Sequence variants of a minibinder against glycine cleavage system H protein

Target, glycine cleavage system H protein: MKKYTKTHEWIDTDSGLVGITNHAQEELGDIVYVDLPEVGKEVKKGEVLLSIESVKAASDIYAPVSGKIVEVNSELDASPELVNEDAEGKGWLVKIEISNSDELNELLTEEEYKNFLESEGA

Starting binder: SLEEEIRILEELIEITKSMIRAVIREMAGGGPSEEEFEEYLERIKELSIINSILKEMLQEVKEALAQ

Backbone model:
């Protein structure tokens, strides 16, 4: 299942795949470059995982949990627009081998994330 | 040496990333025609693919050193 951050990242708790939400890609606009991290990099929850650059903005993407990056979506080097087209599927960014599963309890469920978006939507 | 190869690859990756960001800044700041805009996008893509290859090479050299 997916868990969400207030900074608009998602993680699939079964696969360890991480990406940005459809809301986040709508806010960024047309994405032209994804600065994918090195495979093998270790991150802590809340650390900058990578950056995404669109025509109008650059955005840091934060690690939703602590772990080790074991795979990156190399299709994004040739096709960064996949993040716009299918942010929560084919537009995944990295796969994390989760080192501290207790951190998943700090993340939002899908319903909690939707409620969070509505509360910010003013 | 493998350590020298690592340093060179890390430098090339940073140079390539700097080039990508320079193209993005030029695209954003220049008010390009539609044709120029597409040329910038193609250049960013080419550099991104090069950078991906460099990162893959770096990973291979690091794995070799660890053995």

All structures, gains, losses and neutral results described here were computed, not measured.

Trial 1. The starting design served as the first reference, and I24G + K62G was compared with it. Binder I24, on helix 1, lay against target V32, Y33 and E53, while K62, on helix 2, formed a salt bridge with target E38. The I24→G + K62→G variant ranked far lower and was dropped. No reliable bound arrangement emerged, probably because glycine removed both side chains and may also have loosened the helices.

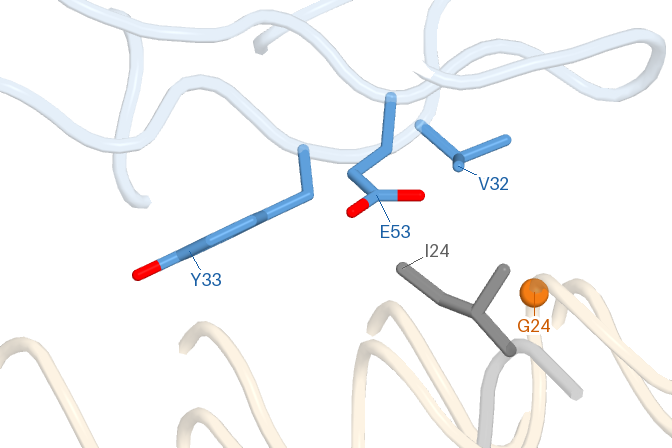
I24→G beside target V32, Y33 and E53, with the old side chain in gray, the new residue in orange and target residues in blue. In every panel, a dashed line is a polar contact in that particular model; some don't hold up in repeat predictions, and the text doesn't count them.

Trial 2. K45→L + I49→G changed two helix 2 residues that both rested on target A78. The pair was predicted to destabilize the complex and was not kept. L45 met target P80, G49 only grazed target D77, and binder E10 came close to the similarly charged target E38. Lost packing and added repulsion could both have contributed.

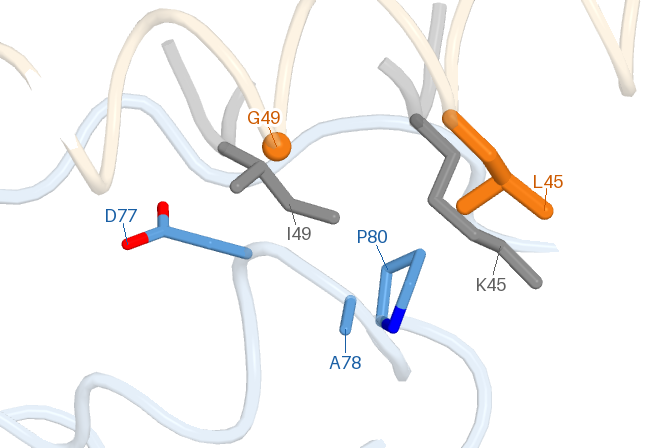
K45→L + I49→G with target D77, A78 and P80.

Trial 3. In R21→H + I53→A, the helix 1 arginine had formed salt bridges with target D35 and E53, whereas the helix 2 isoleucine had no lasting target contact. This variant ranked higher and became the reference. H21 hydrogen-bonded to target E53, and A53 stayed out of the interface. Binder S48 and N51 gained hydrogen bonds to target D77 and Y33 respectively, and binder K55 reached target E38, although some packing on target D77 and A78 was lost. The compact histidine may have let neighboring polar groups settle better, but its effect was not separated from that of the alanine.

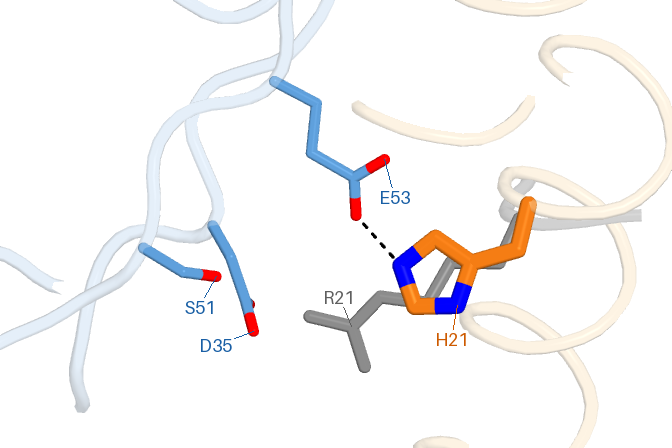
R21→H with target D35, S51 and E53.

Trial 4. I20→V + S52→R shortened a helix 1 residue touching target Y33 and lengthened a helix 2 residue hydrogen-bonded to target D77. The ranking hardly moved, so the reference stood. V20 still touched target Y33, while R52 made a salt bridge with target D77 and hydrogen bonds to the backbone of target L36 and P37. Binder M27 lost contact with target V32. The extra polar contacts brought no net gain, perhaps because ordering a flexible arginine and stripping away its water are costly.

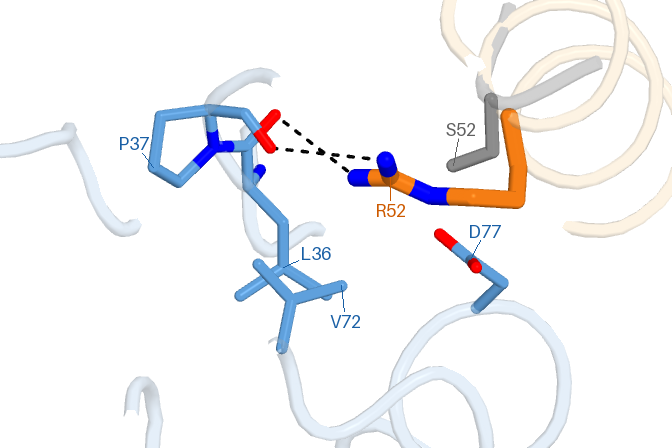
S52→R with target L36, P37, V72 and D77.

Trial 5. K45→R + I49→V replaced a lysine that lay on target A78 and hydrogen-bonded to its backbone, along with an isoleucine that now touched target D77. The variant ranked lower and was set aside. R45 kept the packing without the hydrogen bond, and V49 touched target D77 and A78. Binder N51 and K55 also lost their respective links to target Y33 and E38, suggesting that even conservative mutations could disturb the fit along helix 2.

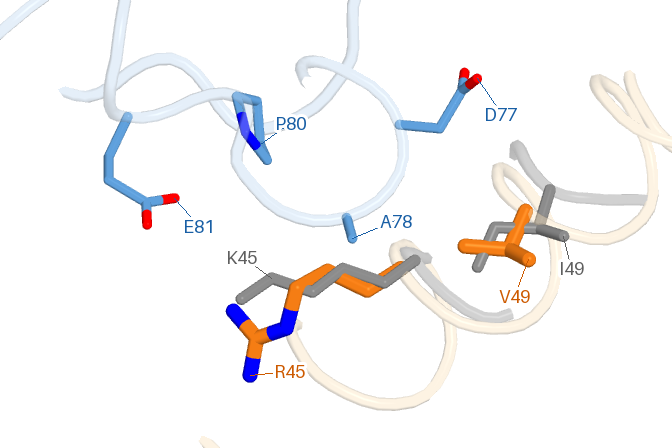
K45→R + I49→V near target D77, A78, P80 and E81.

Trial 6. Next came S48→R + L58→N, both on helix 2. The serine sat against target Y33 and D77, hydrogen-bonding to the latter, and the leucine touched target E38. Strong destabilization of the complex was predicted, and neither mutation was kept. R48 hydrogen-bonded to the backbone of target V32, D77 and A78, but N58 left the interface. Binder M27 and L41 came away from target V32, as did binder K45 from target A78. The long arginine may have made its bonds at the expense of the surrounding packing.

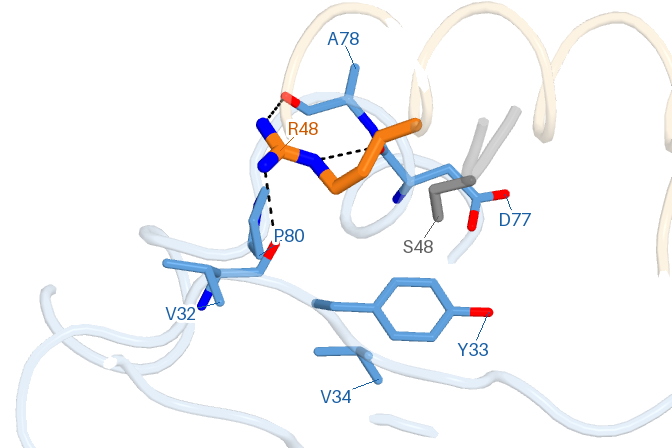
S48→R among target V32, Y33, V34, D77, A78 and P80.

Trial 7. I44→S + K45→G trimmed adjacent helix 2 residues that contacted target V32 and A78 respectively. It ranked lower than the reference. S44 barely reached target V32, and G45 only brushed target D77. A small polar serine is a poor partner for valine, and glycine has no side chain, so lost packing was the likely cause.

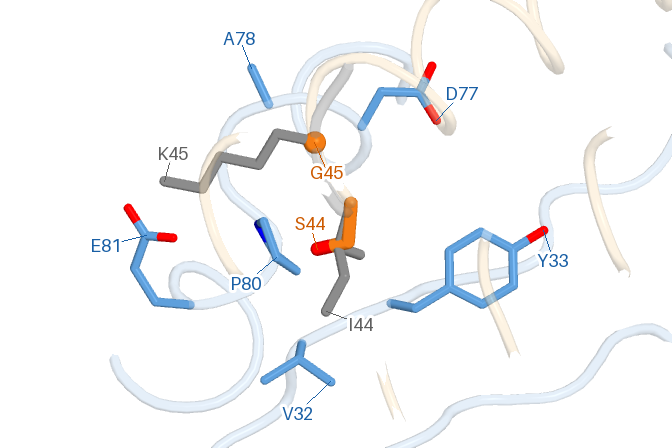
I44→S + K45→G with target V32, Y33, D77, A78, P80 and E81.

Trial 8. On helix 1, I20→L + A28→Y altered the isoleucine against target Y33 and an alanine that scarcely reached target V55. The design ranked far lower and was discarded. L20 retained its partner and Y28 lay on target V55, but binder K45 lost its packing on target A78. Binder S48 traded its packing and hydrogen bond with target D77 for a bond to that residue's backbone. Reshaping helix 1 may therefore have disturbed how helix 2 sat.

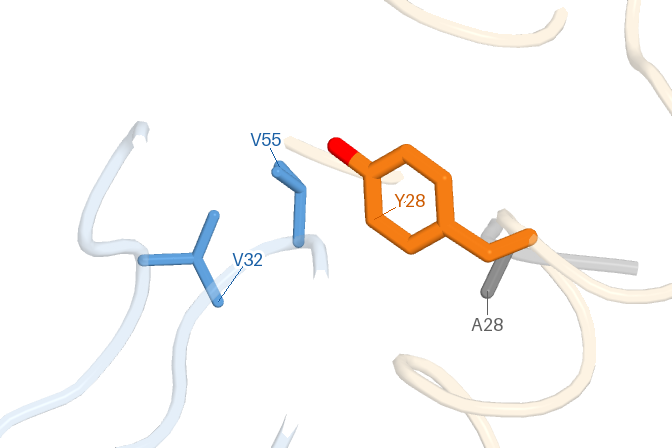
A28→Y beside target V32 and V55.

Trial 9. K17→I + I44→M replaced a helix 1 lysine that lay against target D35 in a salt bridge, and the isoleucine on target V32. Together they were predicted to destabilize the complex greatly. I17 made only glancing contact with target Y33 and D35, while M44 moved onto target Y33. Removing a positive partner from the aspartate and reducing cover of the valine were both plausible costs.

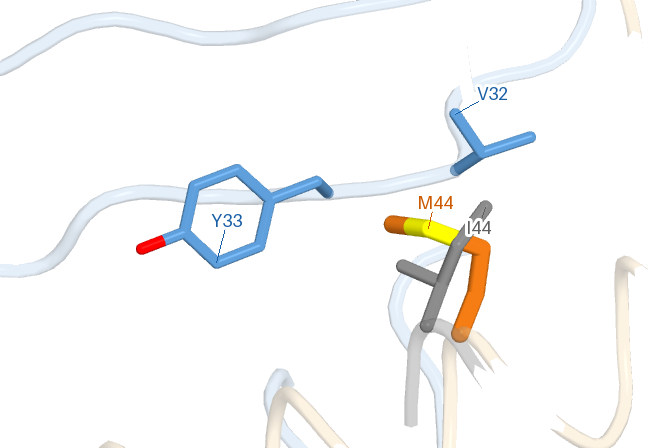
I44→M with target V32 and Y33.

Trial 10. I20→L + S48→H changed two residues touching target Y33, of which the serine also hydrogen-bonded to target D77. The result ranked far lower. The binder could not be placed with any certainty, leaving no new contacts to interpret. Crowding by the histidine ring was possible, although L20 had also been present in the large decline of trial 8.

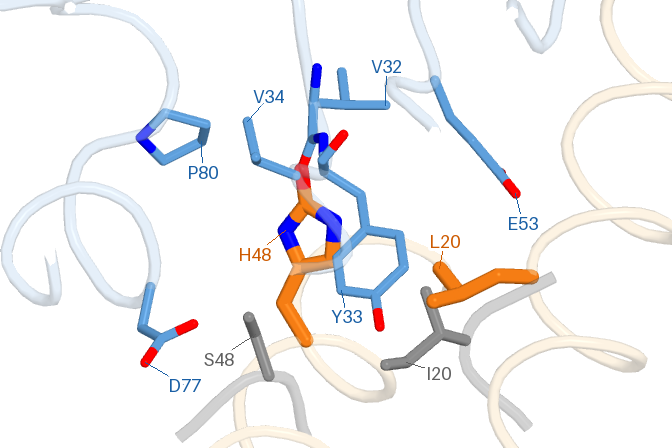
I20→L + S48→H with target V32, Y33, V34, E53, D77 and P80.

Trial 11. L41→V + K45→R involved a helix 2 leucine on target V32 and the lysine on target A78. This pair was predicted to destabilize the complex, and the reference remained that of trial 3. R45 preserved both the packing and the backbone hydrogen bond, but V41 scarcely reached target V32. Binder S48 and N51 lost their hydrogen bonds to the target. Valine was probably too short here, though the arginine may have shared responsibility.

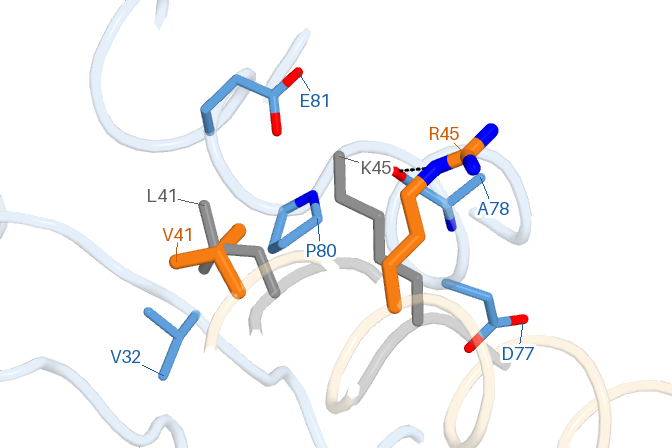
L41→V + K45→R near target V32, D77, A78, P80 and E81.

Trial 12. P32→A + L54→F changed one residue in the binder's loop and one on helix 2, neither in sustained contact with the target. The variant ranked higher and became the new reference. Both new residues also stayed clear of the target, while binder M27 lost its contact with target V32 and binder N51 its hydrogen bond to target Y33. The contacts did not explain the gain, which may have arisen within the binder's own fold.

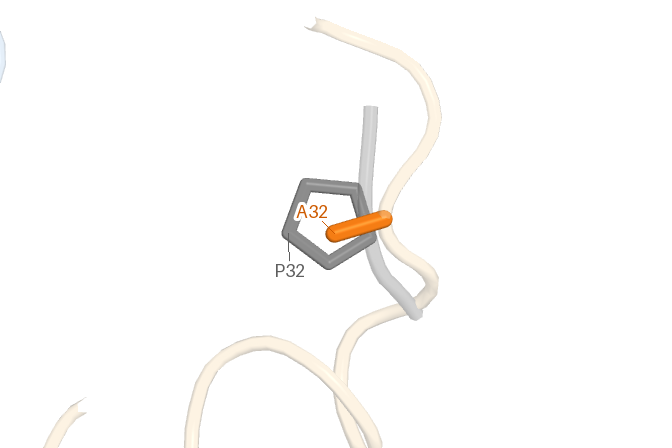
P32→A, with no target residue near enough to be drawn.

Trial 13. G29→A + F37→W combined a helix 1 position lacking any regular target contact with a helix 2 phenylalanine resting on target V55. The mutations were predicted to stabilize the complex and were carried into the reference. W37 lay on the same valine, and A29 remained outside the interface. The larger ring may have covered target V55 more fully, and alanine favors a helix more than glycine does, so either could have helped.

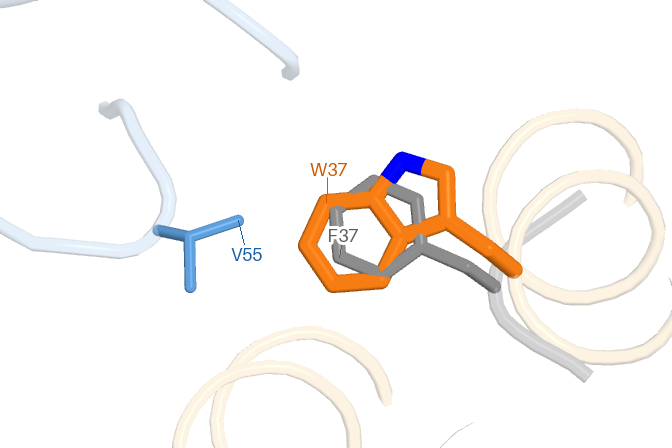
F37→W beside target V55.

Trial 14. S48→Q + Q59→W enlarged the serine against target Y33 and D77 and a helix 2 glutamine touching target V39. It ranked far lower and was not retained. Q48 kept the serine's contacts and added a hydrogen bond to the backbone of target V34. W59 touched target V39 and G40 and bonded to the backbone of the former. These added contacts did not account for the decline, although strain from a larger residue at binder position 48 would fit trials 6 and 10.

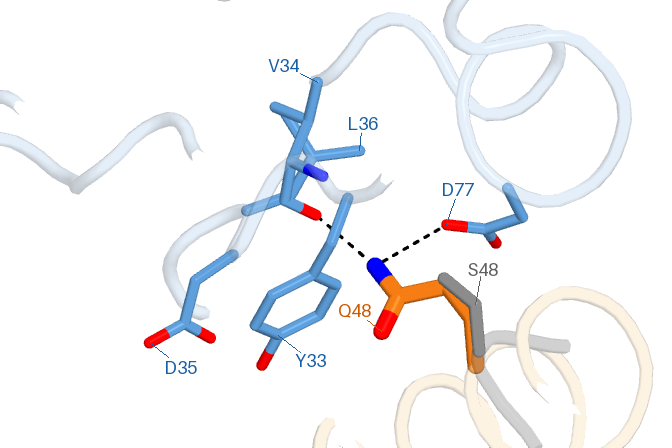
S48→Q with target Y33, V34, D35, L36 and D77.

Trial 15. H21→R + S48→Y returned arginine in place of the histidine bonded to target E53, and put a ring where serine met target Y33 and D77. The prediction was a large destabilization of the complex. The binder shifted, with R21 forming a salt bridge to target E53 and hydrogen bonds to the backbone of target S54, V55 and A57. Y48 lay against target Y33, D35, S51 and E53. Binder K17 lost target D35, and binder I20 lost target Y33, suggesting that the tyrosine could not fit the original arrangement.

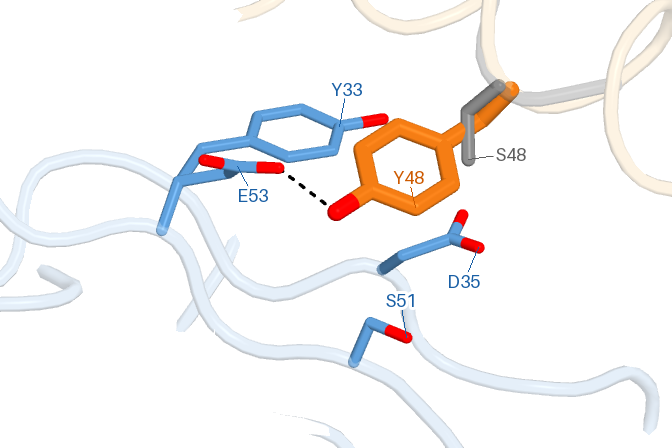
S48→Y with target Y33, D35, S51 and E53, the old binder superimposed on the new pose.

Trial 16. A28→G + Q59→V changed the alanine at the fringe of target V55 and the glutamine on target V39. The variant ranked about level with the reference, which was retained. G28 still skimmed target V55, V59 turned to target E38, and binder K55 lost its contact with that glutamate. Both mutated positions appeared to tolerate smaller residues.

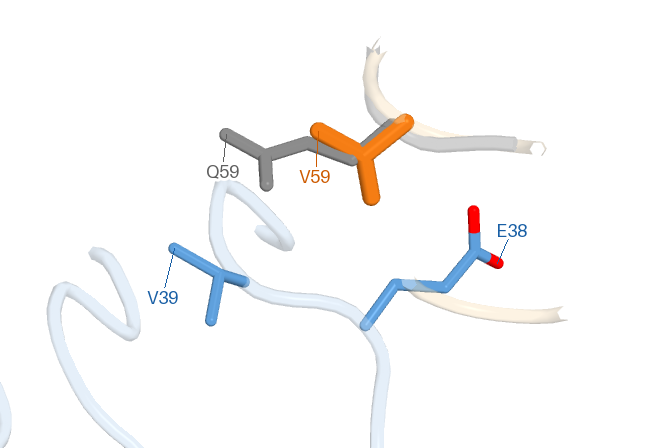
Q59→V beside target E38 and V39.

Trial 17. S52→G + Q59→V removed the hydroxyl bonded to target D77 and again replaced the glutamine on target V39. Predicted stability was essentially unchanged, and the reference stayed. Both new residues made only faint contact with the target. Binder S48 also lost its hydrogen bond to target D77, while binder I49 gained packing on target A78. Either those hydrogen bonds contributed little or the new packing compensated for them.

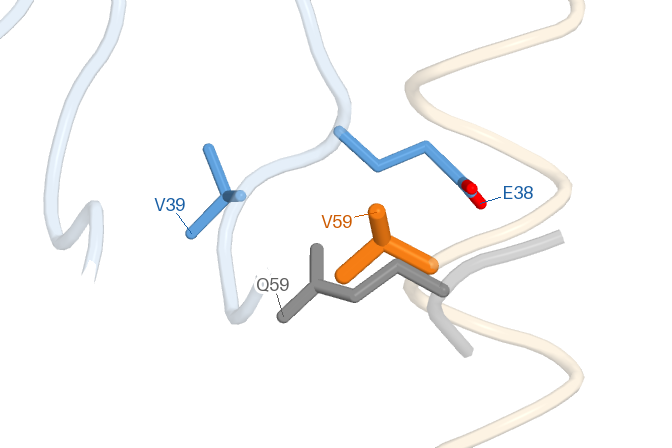
Q59→V with target E38 and V39.

Trial 18. In M27→I + N51→V, the helix 1 methionine had been resting on target V55, and the helix 2 asparagine had lightly touched target Y33 and D35. The pair ranked lower and was left behind. I27 still met target V55, V51 grazed target Y33, and binder K45 gained a hydrogen bond to the backbone of target A78. The contacts offered little explanation, but both new residues branch at the beta carbon, which can be unfavorable in a helix.

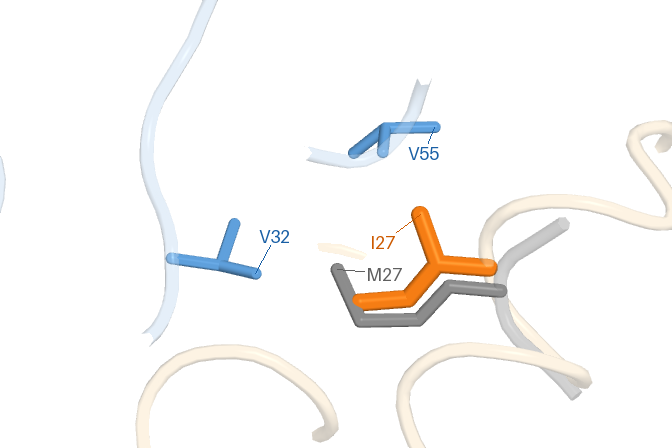
M27→I near target V32 and V55.

Trial 19. M27→G + K55→R replaced the methionine on target V55 and a helix 2 lysine with several roles: a salt bridge to target D35, a hydrogen bond to the backbone of target L36, and packing on target E38. This variant ranked far lower. G27 made no lasting contact, and R55 paired with target D77 instead of the lysine's partners. Binder L58 lost target E38, and binder S48 lost its hydrogen bond to target D77. Keeping the charge did not preserve the lysine's interactions, and losing the methionine probably added to the cost.

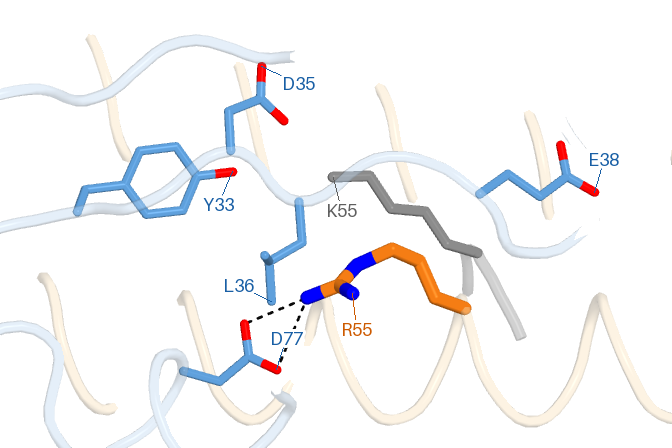
K55→R with target Y33, D35, L36, E38 and D77.

The best design was that of trial 13, which ranked far higher than the start and carried R21→H + G29→A + P32→A + F37→W + I53→A + L54→F.

Final binder: SLEEEIRILEELIEITKSMIHAVIREMAAGGASEEEWEEYLERIKELSIINSAFKEMLQEVKEALAQ

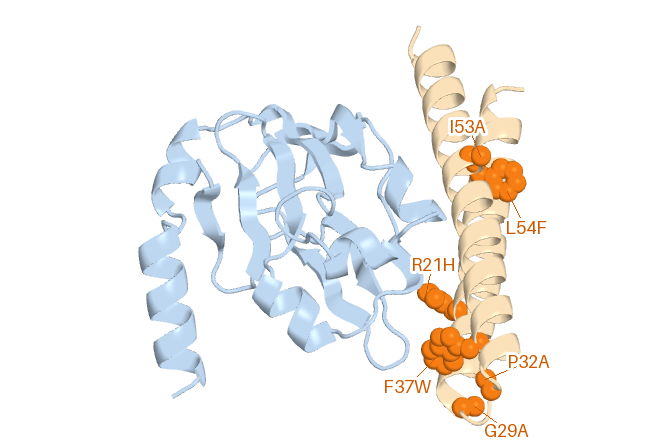
The whole final complex, with the target in pale blue, the binder in pale orange and the side chains that differ from the start as orange spheres.

The predictions favored a binder that covered target V32, Y33 and V55 with hydrophobic side chains of sufficient reach. Binder I24, L41 and I44 lay on the first, I20 on the second, and M27 and W37 on the third. The nearby acidic residues were best matched by lysines, with binder K17 and K55 at target D35 and binder K62 at target E38, and by a hydrogen bond from binder H21 to target E53. Lysine was also preferred at binder position 45, against target A78. Because mutations came in pairs, these individual preferences remain inferences.

The most consistent preference was for a small residue at binder position 48, next to target Y33 and D77. Every variant with arginine, histidine, glutamine or tyrosine in place of that serine ranked far lower, even when it added hydrogen bonds. The predictions also argued against shortening the side chains around target V32, replacing the lysines at target D35, or placing leucine at binder position 20. Binder positions 52 and 59 tolerated some change, and every improvement included a mutation outside the interface, so the binder's own fold may matter alongside its contacts.